The surface this nanobody covers, on a cyanobacterial nitrate reductase (possibly a single domain of it), combines helices with a neighbouring loop and strands, and mixes hydrophobic and polar side chains.

Target sequence: MNLFSQSRPKPNLAALQQIKTWVYDLLKLDPDIGISVSQLQCKEPDCPPIETVITILSQPAQQYKIHKALDDVEQVDLIRLFQTE

Starting nanobody: QLQLVESGGGLVQAGGSMRLSCAASGTGIILGFGWHRQAPGKQRELVARIIAGLIRYDDSVKGRFTISRDNTKNTVYLQMNSLKVEDTAVYYCAADWVDSSTEKPPPPYWGQGTQVTVSS

Structure prediction before any mutation:
């Protein structure tokens, strides 16, 4: 048995970096401001089971949620997300 | 086909206040707005920017100027308090827009500018 196996898929590091690049470009964000991207299990009713959470470490911090797996996030999802906020 | 209409400029005494407005109309997705200014013989410089919920100010106006937006009207405001002669410039509204079909954000749309003159 592989003791290091997990039940959830591992995040794609290239996809994670692509999301960060899109966020820096779309928001014209200072490169000194950090971005965290996480894939989480959604526990809300009627929510898809996987969501991607983007945290911008500004002052104050900003948090955005996309109801997609990290590997499935596209630039248009980010545009839609930032348009409403 | 985005249009920006600026208003609110004019003459004001030093220490006074003034509010600029910029209304956007037309088609396109607007992520944010900015105010820039250009004094005679100088380069255009950023004054304030609001994109999504993120706000930035030039150090020379921080604490005196406030940028805000009304999402229901596609309008951005610049409240300018404690005005100084050095704030005299043409103020330009810029809109940061996107097209879902482009890989890179396009250049901003610019308004025609409004003159702000601060007398001593």
């Amino acid at each position: 048995m592989n003791l290091f196996s997990q039940s959830r898929p591992k995040p794609n590091l290239a996809a994670l970096q692509q999301i960060k690049t899109w966020v820096y470009d779309l928001l014209k964000l200072d490169p000194d401001i950090g971005i965290s991207v996480s894939q989480l299990q959604c526990k809300e009713p009627d929510c898809p089971p996987i969501e991607t959470v983007i945290t911008i470490l500004s002052q104050p911090a900003q948090q955005y949620k996309i109801h997609k797996a990290l590997d499935d996030v596209e630039q248009v999802d980010l545009i839609r997300l930032f348009q409403t906020e | 086909q985005l249009q920006l209409v600026e208003s609110g400029g004019g003459l004001v005494q030093a220490g006074g206040s003034m509010r600029l407005s910029c209304a956007a109309s037309g088609t396109g997705i607007i992520l944010g707005f900015g105010w820039h200014r250009q004094a005679p013989g100088k380069q255009r410089e950023l004054v304030a920017r609001i994109i999504a919920g993120l706000i930035r100010y030039d150090d020379s106006v921080k604490g005196r100027f406030t940028i805000s937006r009304d999402n229901t009207k596609n309008t951005v405001y610049l409240q300018m308090n404690s005005l100084k002669v050095e704030d005299t410039a043409v103020y330009y509204c810029a809109a940061d827009w996107v097209d879902s079909s482009t890989e890179k954000p396009p250049p901003p749309y610019w308004g025609q500018g409004t003159q702000v003159t601060v007398s001593s």

Every structure and every effect on binding here is computed, not measured. Numbering is sequential along each chain and follows no antibody scheme. Each mutant is made from, and compared with, the best design so far, called the parent.

## R49I

What does R49I do in CDR2, where Arg49 rests against the target's like-charged Lys28?

It is predicted to be strongly deleterious, and the parent stays. The mutant cannot be placed reliably on the target, so contacts offer no explanation. Arginine's reach or polarity may outweigh the charge repulsion.

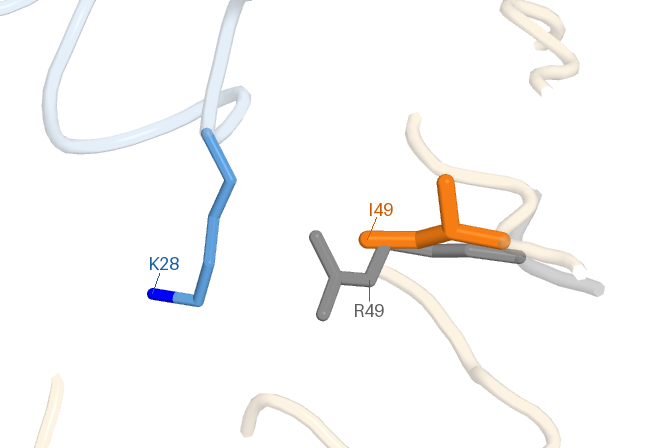
R49I beside target Lys28, with the old side chain gray, the new one orange and the target blue. Throughout, dashed lines are the polar contacts of just the one model drawn; the description keeps to bonds found in a majority of the models.

## I29F and D96I

Ile29 in CDR1 touches target Ile79 and Gln83, while Asp96 in CDR3 forms a salt bridge with target Lys28. How do I29F and D96I fare together?

The predicted effect is negative, and neither is kept. No dependable binding arrangement emerges, and either replacement could be responsible.

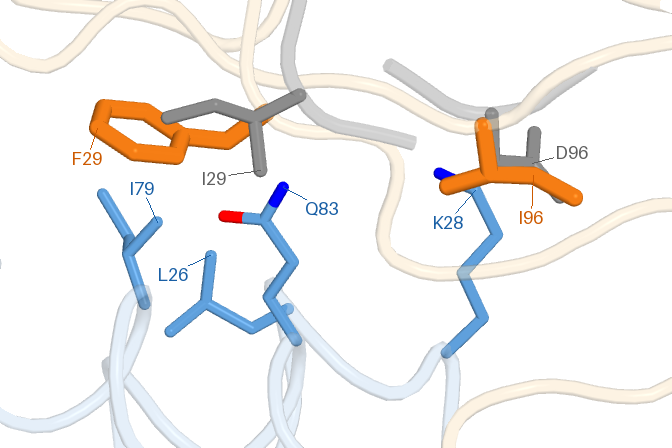
I29F and D96I with target Leu26, Lys28, Ile79 and Gln83.

## L54V and V98I

What follows from L54V and V98I, given that Leu54 in CDR2 meets target Leu27 and Gln62, and Val98 in CDR3 meets target Ile79?

The pair is predicted to be neutral, so the parent stands. Val54 shifts to target Leu29 and Ile56, and Ile98 stays on Ile79. Both sites seem to tolerate modest aliphatic changes.

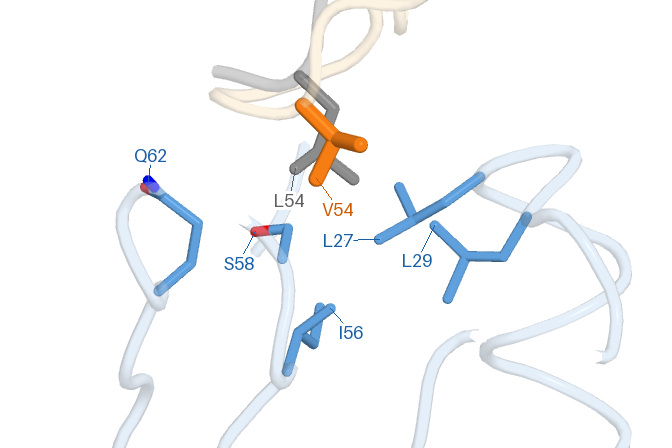
L54V among target Leu27, Leu29, Ile56, Ser58 and Gln62.

## P105W

Pro105 in CDR3 lies against target Asp25. What happens with P105W?

This mutant is predicted to be deleterious and is dropped. Tryptophan contacts target Leu26 and Lys28 instead, which may not compensate for losing proline's restraint on the loop.

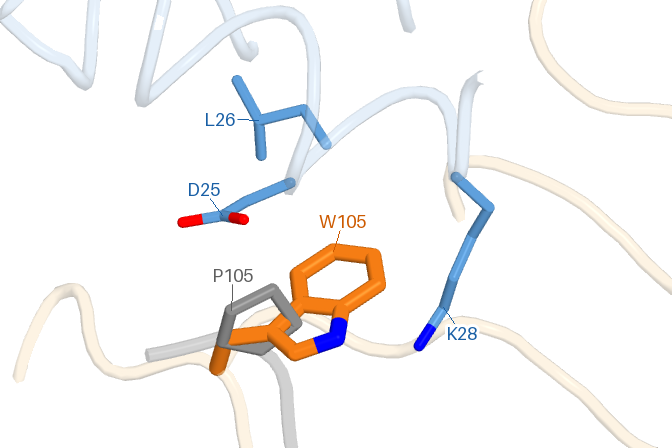
P105W near target Asp25, Leu26 and Lys28.

## I51G and D96P

What if I51G and D96P replace CDR2's Ile51, which touches target Leu27 and Lys28, and the aspartate paired with that lysine?

The predicted effect is strongly negative, and both are discarded. The modelled complex is too uncertain to read. Glycine removes a hydrophobic side chain and proline constrains the backbone, so either might disturb the fit.

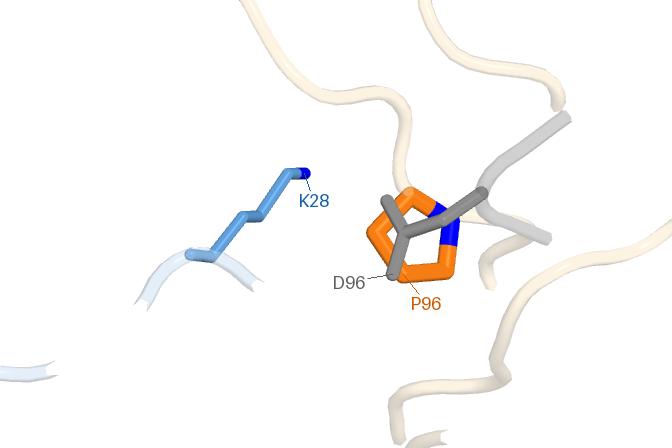
D96P near target Lys28, with the mutant laid onto the parent's pose.

## R49Y and S100F

Arg49 leans on target Lys28, and Ser100 in CDR3 only grazes target Val76 and Ile79. How does R49Y with S100F compare?

The combination is predicted to be deleterious and is not retained. Tyr49 still meets Lys28 and Phe100 settles against Val76 and Ile79, but binder Ile51 loses Lys28. Tyrosine may unsettle CDR2, though its effect cannot be separated from the phenylalanine's.

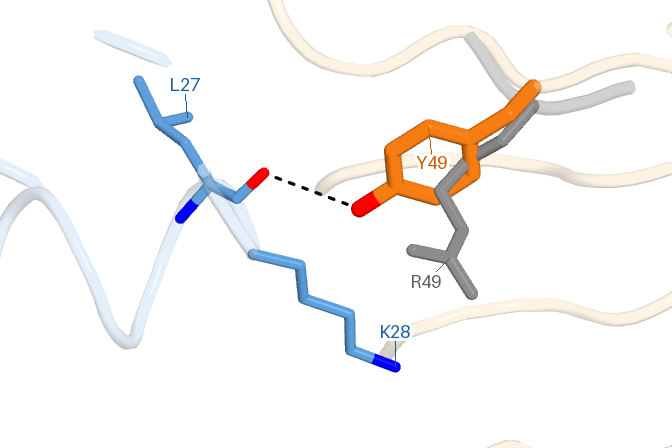
R49Y beside target Leu27 and Lys28.

## I51Y

What does I51Y alone do where Ile51 meets target Leu27 and Lys28?

A large negative effect is predicted, leaving the parent in place. No trustworthy placement is found; possibly the aromatic ring is too bulky here.

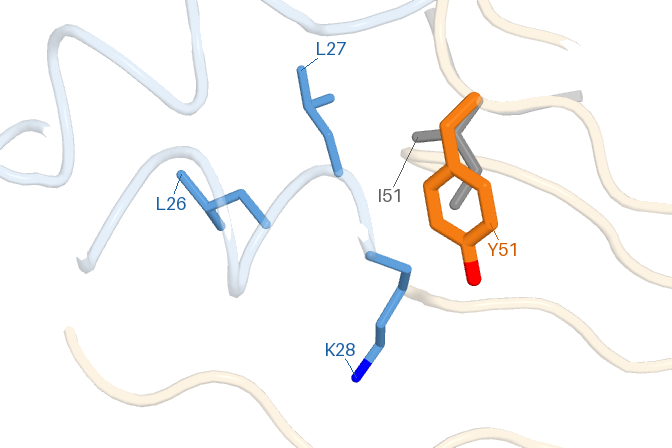
I51Y with target Leu26, Leu27 and Lys28.

## P106Q

Pro106 in CDR3 makes no consistent contact with the target. What comes of P106Q?

It is predicted to be beneficial, and this mutant becomes the parent. Gln106 has no steady partner either, but binder Leu54 gains target Ile56, and binder Glu103 gains target Val76 and a salt bridge to Arg80. In CDR1, Ile29 loses target Ile79 and Leu31 loses target Leu26. Removing proline may let CDR3 relax and the nanobody reseat.

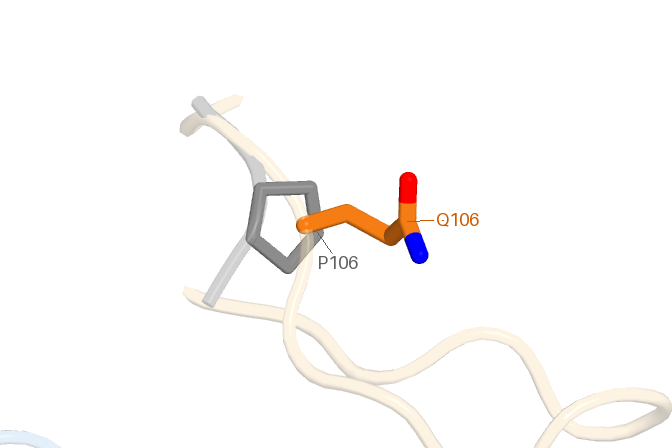
P106Q, with no target residue near enough to draw.

## I51V and E103L

Ile51 touches target Leu27 and Lys28, while Glu103 in CDR3 meets target Val76 and pairs with Arg80. What is the effect of I51V with E103L?

The predicted effect is positive, and both carry forward. Val51 keeps only Leu27, while Leu103 lies on target Ile79 and hydrogen-bonds through its backbone to Gln75. CDR1 regains its lost contacts, although Leu54 leaves target Leu27. Binder Arg49 moves off Lys28 and bonds to the backbone of Leu27. Leucine may suit the hydrophobic helix face and valine may give Arg49 room, but neither is tested alone.

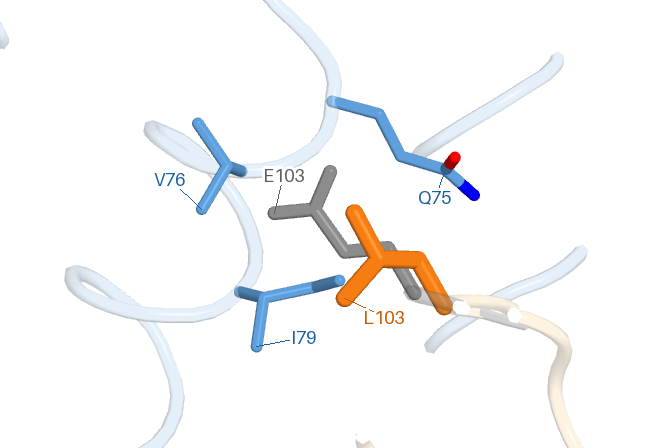
E103L with target Gln75, Val76 and Ile79, the old binder laid onto the new pose.

## A52S

Ala52 in CDR2 now nestles against target Leu27, Tyr64 and Phe82, its backbone hydrogen-bonded to Tyr64. How does A52S fare?

Serine is predicted to be deleterious, so alanine stays. Ser52 adds a hydrogen bond to Tyr64 but loses Leu27, while binder Arg49 gains contact with target Lys28 and its backbone. Burying a hydroxyl among hydrophobic groups probably costs more than the new bonds return.

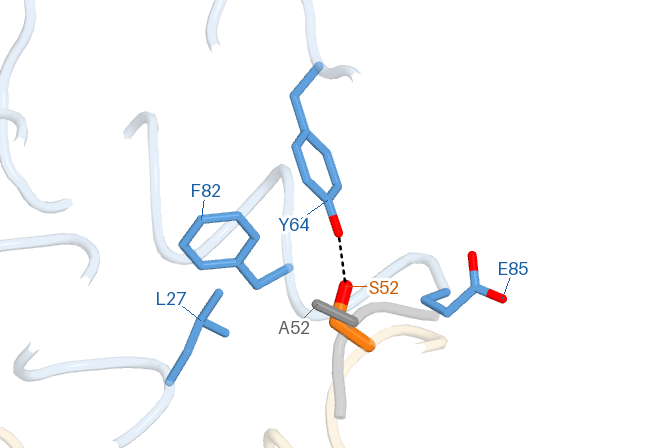
A52S among target Leu27, Tyr64, Phe82 and Glu85.

## D96I and T102S

What about D96I with T102S in CDR3, where Asp96 forms a salt bridge with target Lys28 and Thr102 has no regular target partner?

Together they are predicted to be beneficial, and both join the parent. Ile96 just brushes target Leu26, Leu27 and Lys28, and Ser102 has no stable contact. Binder Arg49 gains a hydrogen bond to the Lys28 backbone and Val98 regains target Ile79, while Leu103 loses its bond to target Gln75.

The salt bridge appears dispensable in this parent, though neither replacement can take sole credit. The earlier negative prediction involving D96I may reflect I29F or the different parent.

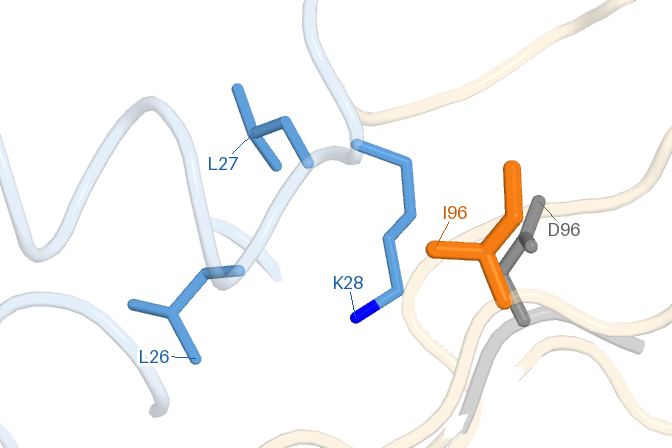
D96I beside target Leu26, Leu27 and Lys28.

## L54Y

Leu54 now rests on target Ile56 and Gln62. What does L54Y bring?

Its predicted effect is negative, and leucine remains. Tyr54 turns to target Leu29, Ile33 and Ser58, and binder Arg49 loses its bond to the target's Leu27 backbone. Since valine seemed tolerable, the ring's size may be what displaces CDR2.

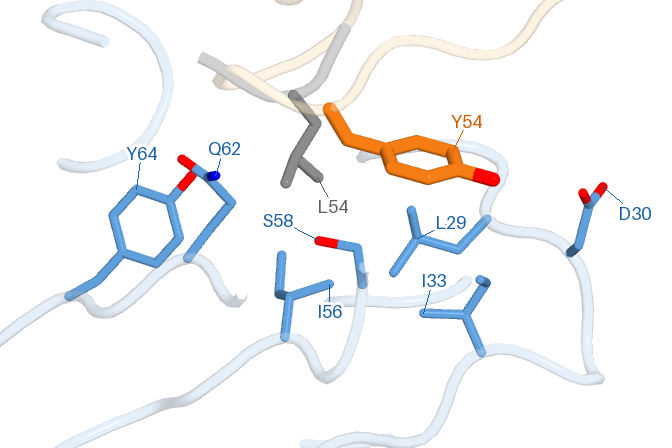
L54Y with target residues including Leu29, Ile33, Ile56, Ser58 and Gln62.

## A52M

What happens when A52M replaces the alanine lying against target Leu27, Tyr64 and Phe82?

The mutant is predicted to be strongly deleterious and is set aside. Met52 touches both aromatic residues but loses Leu27 and the backbone bond to Tyr64, while binder Leu31 loses target Gln83. The longer side chain probably props the surfaces apart.

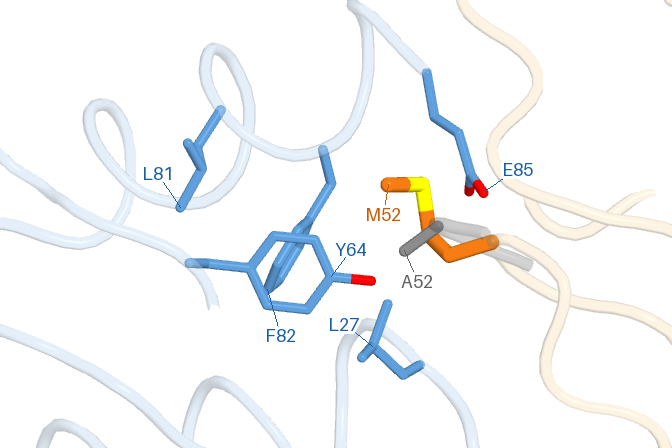
A52M among target Leu27, Tyr64, Leu81, Phe82 and Glu85.

## L31F

Leu31 in CDR1 contacts target Leu26, Phe82 and Gln83. How does L31F compare?

A negative effect is predicted, and the parent is unchanged. Phe31 keeps those partners and adds target Leu27 and Ile79, so the contacts do not explain the result. A rigid ring may simply fit less comfortably.

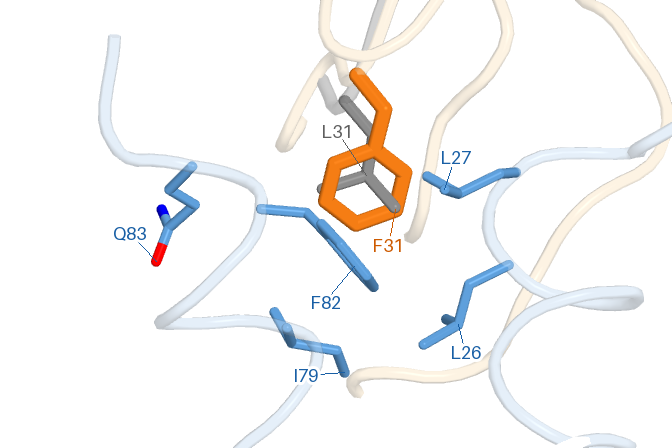
L31F with target Leu26, Leu27, Ile79, Phe82 and Gln83.

## A52F

How does A52F affect the spot where Ala52 meets target Leu27, Tyr64 and Phe82?

The predicted effect is strongly negative, and alanine is retained. Phe52 touches Tyr64 and Phe82 but loses Leu27 and its backbone bond. Binder Leu31 loses target Gln83, and Arg49 loses its bonds to the target backbone. As with methionine, there appears to be too little room.

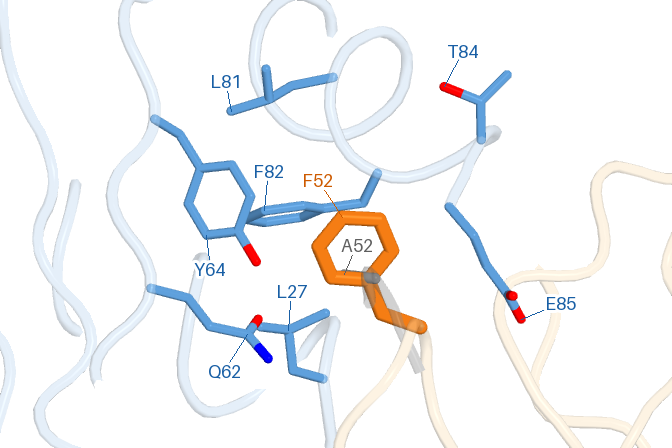
A52F with target residues including Leu27, Tyr64 and Phe82.

## I96T

Ile96 only skims target Leu26, Leu27 and Lys28. What does I96T change?

It is predicted to be neutral and is not adopted. Thr96 skims the same residues, although binder Arg49 loses its bond to the Lys28 backbone. Such light contact may explain why a small polar side chain serves about as well.

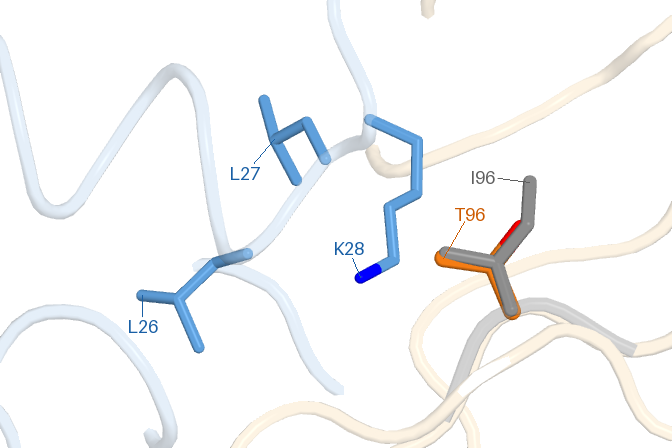
I96T beside target Leu26, Leu27 and Lys28.

## Q106P

In this parent, the backbone of Gln106 hydrogen-bonds to target Lys28. What follows from restoring proline with Q106P?

The reversal is predicted to be strongly deleterious, so glutamine stays. Pro106 scarcely reaches Lys28, and the bond is gone. Proline lacks a backbone NH and restricts loop shape, and either could explain this result, which agrees with the earlier prediction for P106Q.

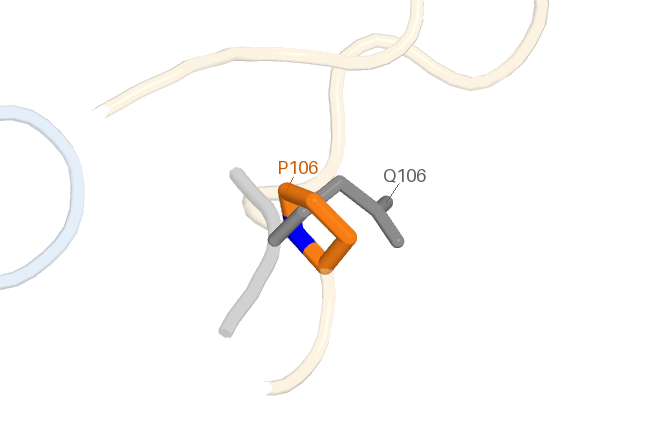
Q106P, with no target residue near enough to draw.

## What this target wants

The best design carries I51V, D96I, T102S, E103L and P106Q. It is predicted to bind far better than the starting nanobody, and its interface is modelled with confidence.

Final sequence: QLQLVESGGGLVQAGGSMRLSCAASGTGIILGFGWHRQAPGKQRELVARIVAGLIRYDDSVKGRFTISRDNTKNTVYLQMNSLKVEDTAVYYCAAIWVDSSSLKPQPPYWGQGTQVTVSS

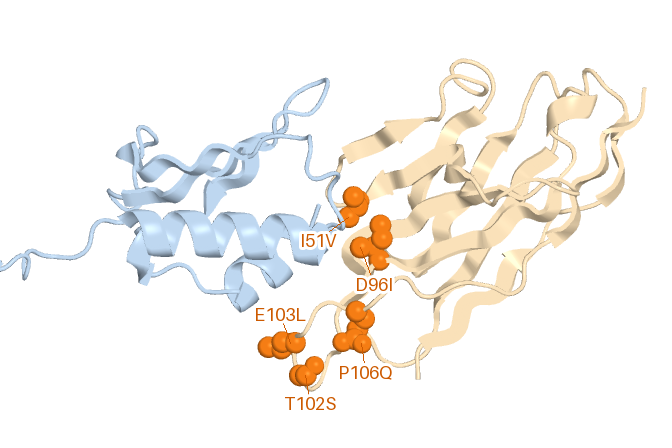
The final complex, with the target pale blue, the binder pale orange and side chains that differ from the start as orange spheres.

The predictions favor moderately sized aliphatic side chains over the target's helices: binder Ile29 and Val98 on Ile79, binder Leu31 on Leu26, Phe82 and Gln83, binder Val51 on Leu27, and binder Leu103 on Val76. Binder Leu54 covers the strand residues Ile56 and Gln62. At position 52 they favor alanine, apparently small enough to tuck against target Leu27 and Phe82 while its backbone bonds to Tyr64.

Around target Lys28, the favored design relies on hydrogen bonds and does without a salt bridge. Binder Arg49 bonds to the backbone of Leu27 and Lys28, the backbone of binder Gln106 bonds to Lys28, and position 96 accepts isoleucine or threonine. Proline is favored over tryptophan at 105, against target Asp25 and Leu26, but is disfavored at 106.

The predictions argue against replacing Arg49, making position 52 larger or more polar, and putting aromatic rings at 31, 51 or 54. On this surface, a close fit appears to matter more than added bulk.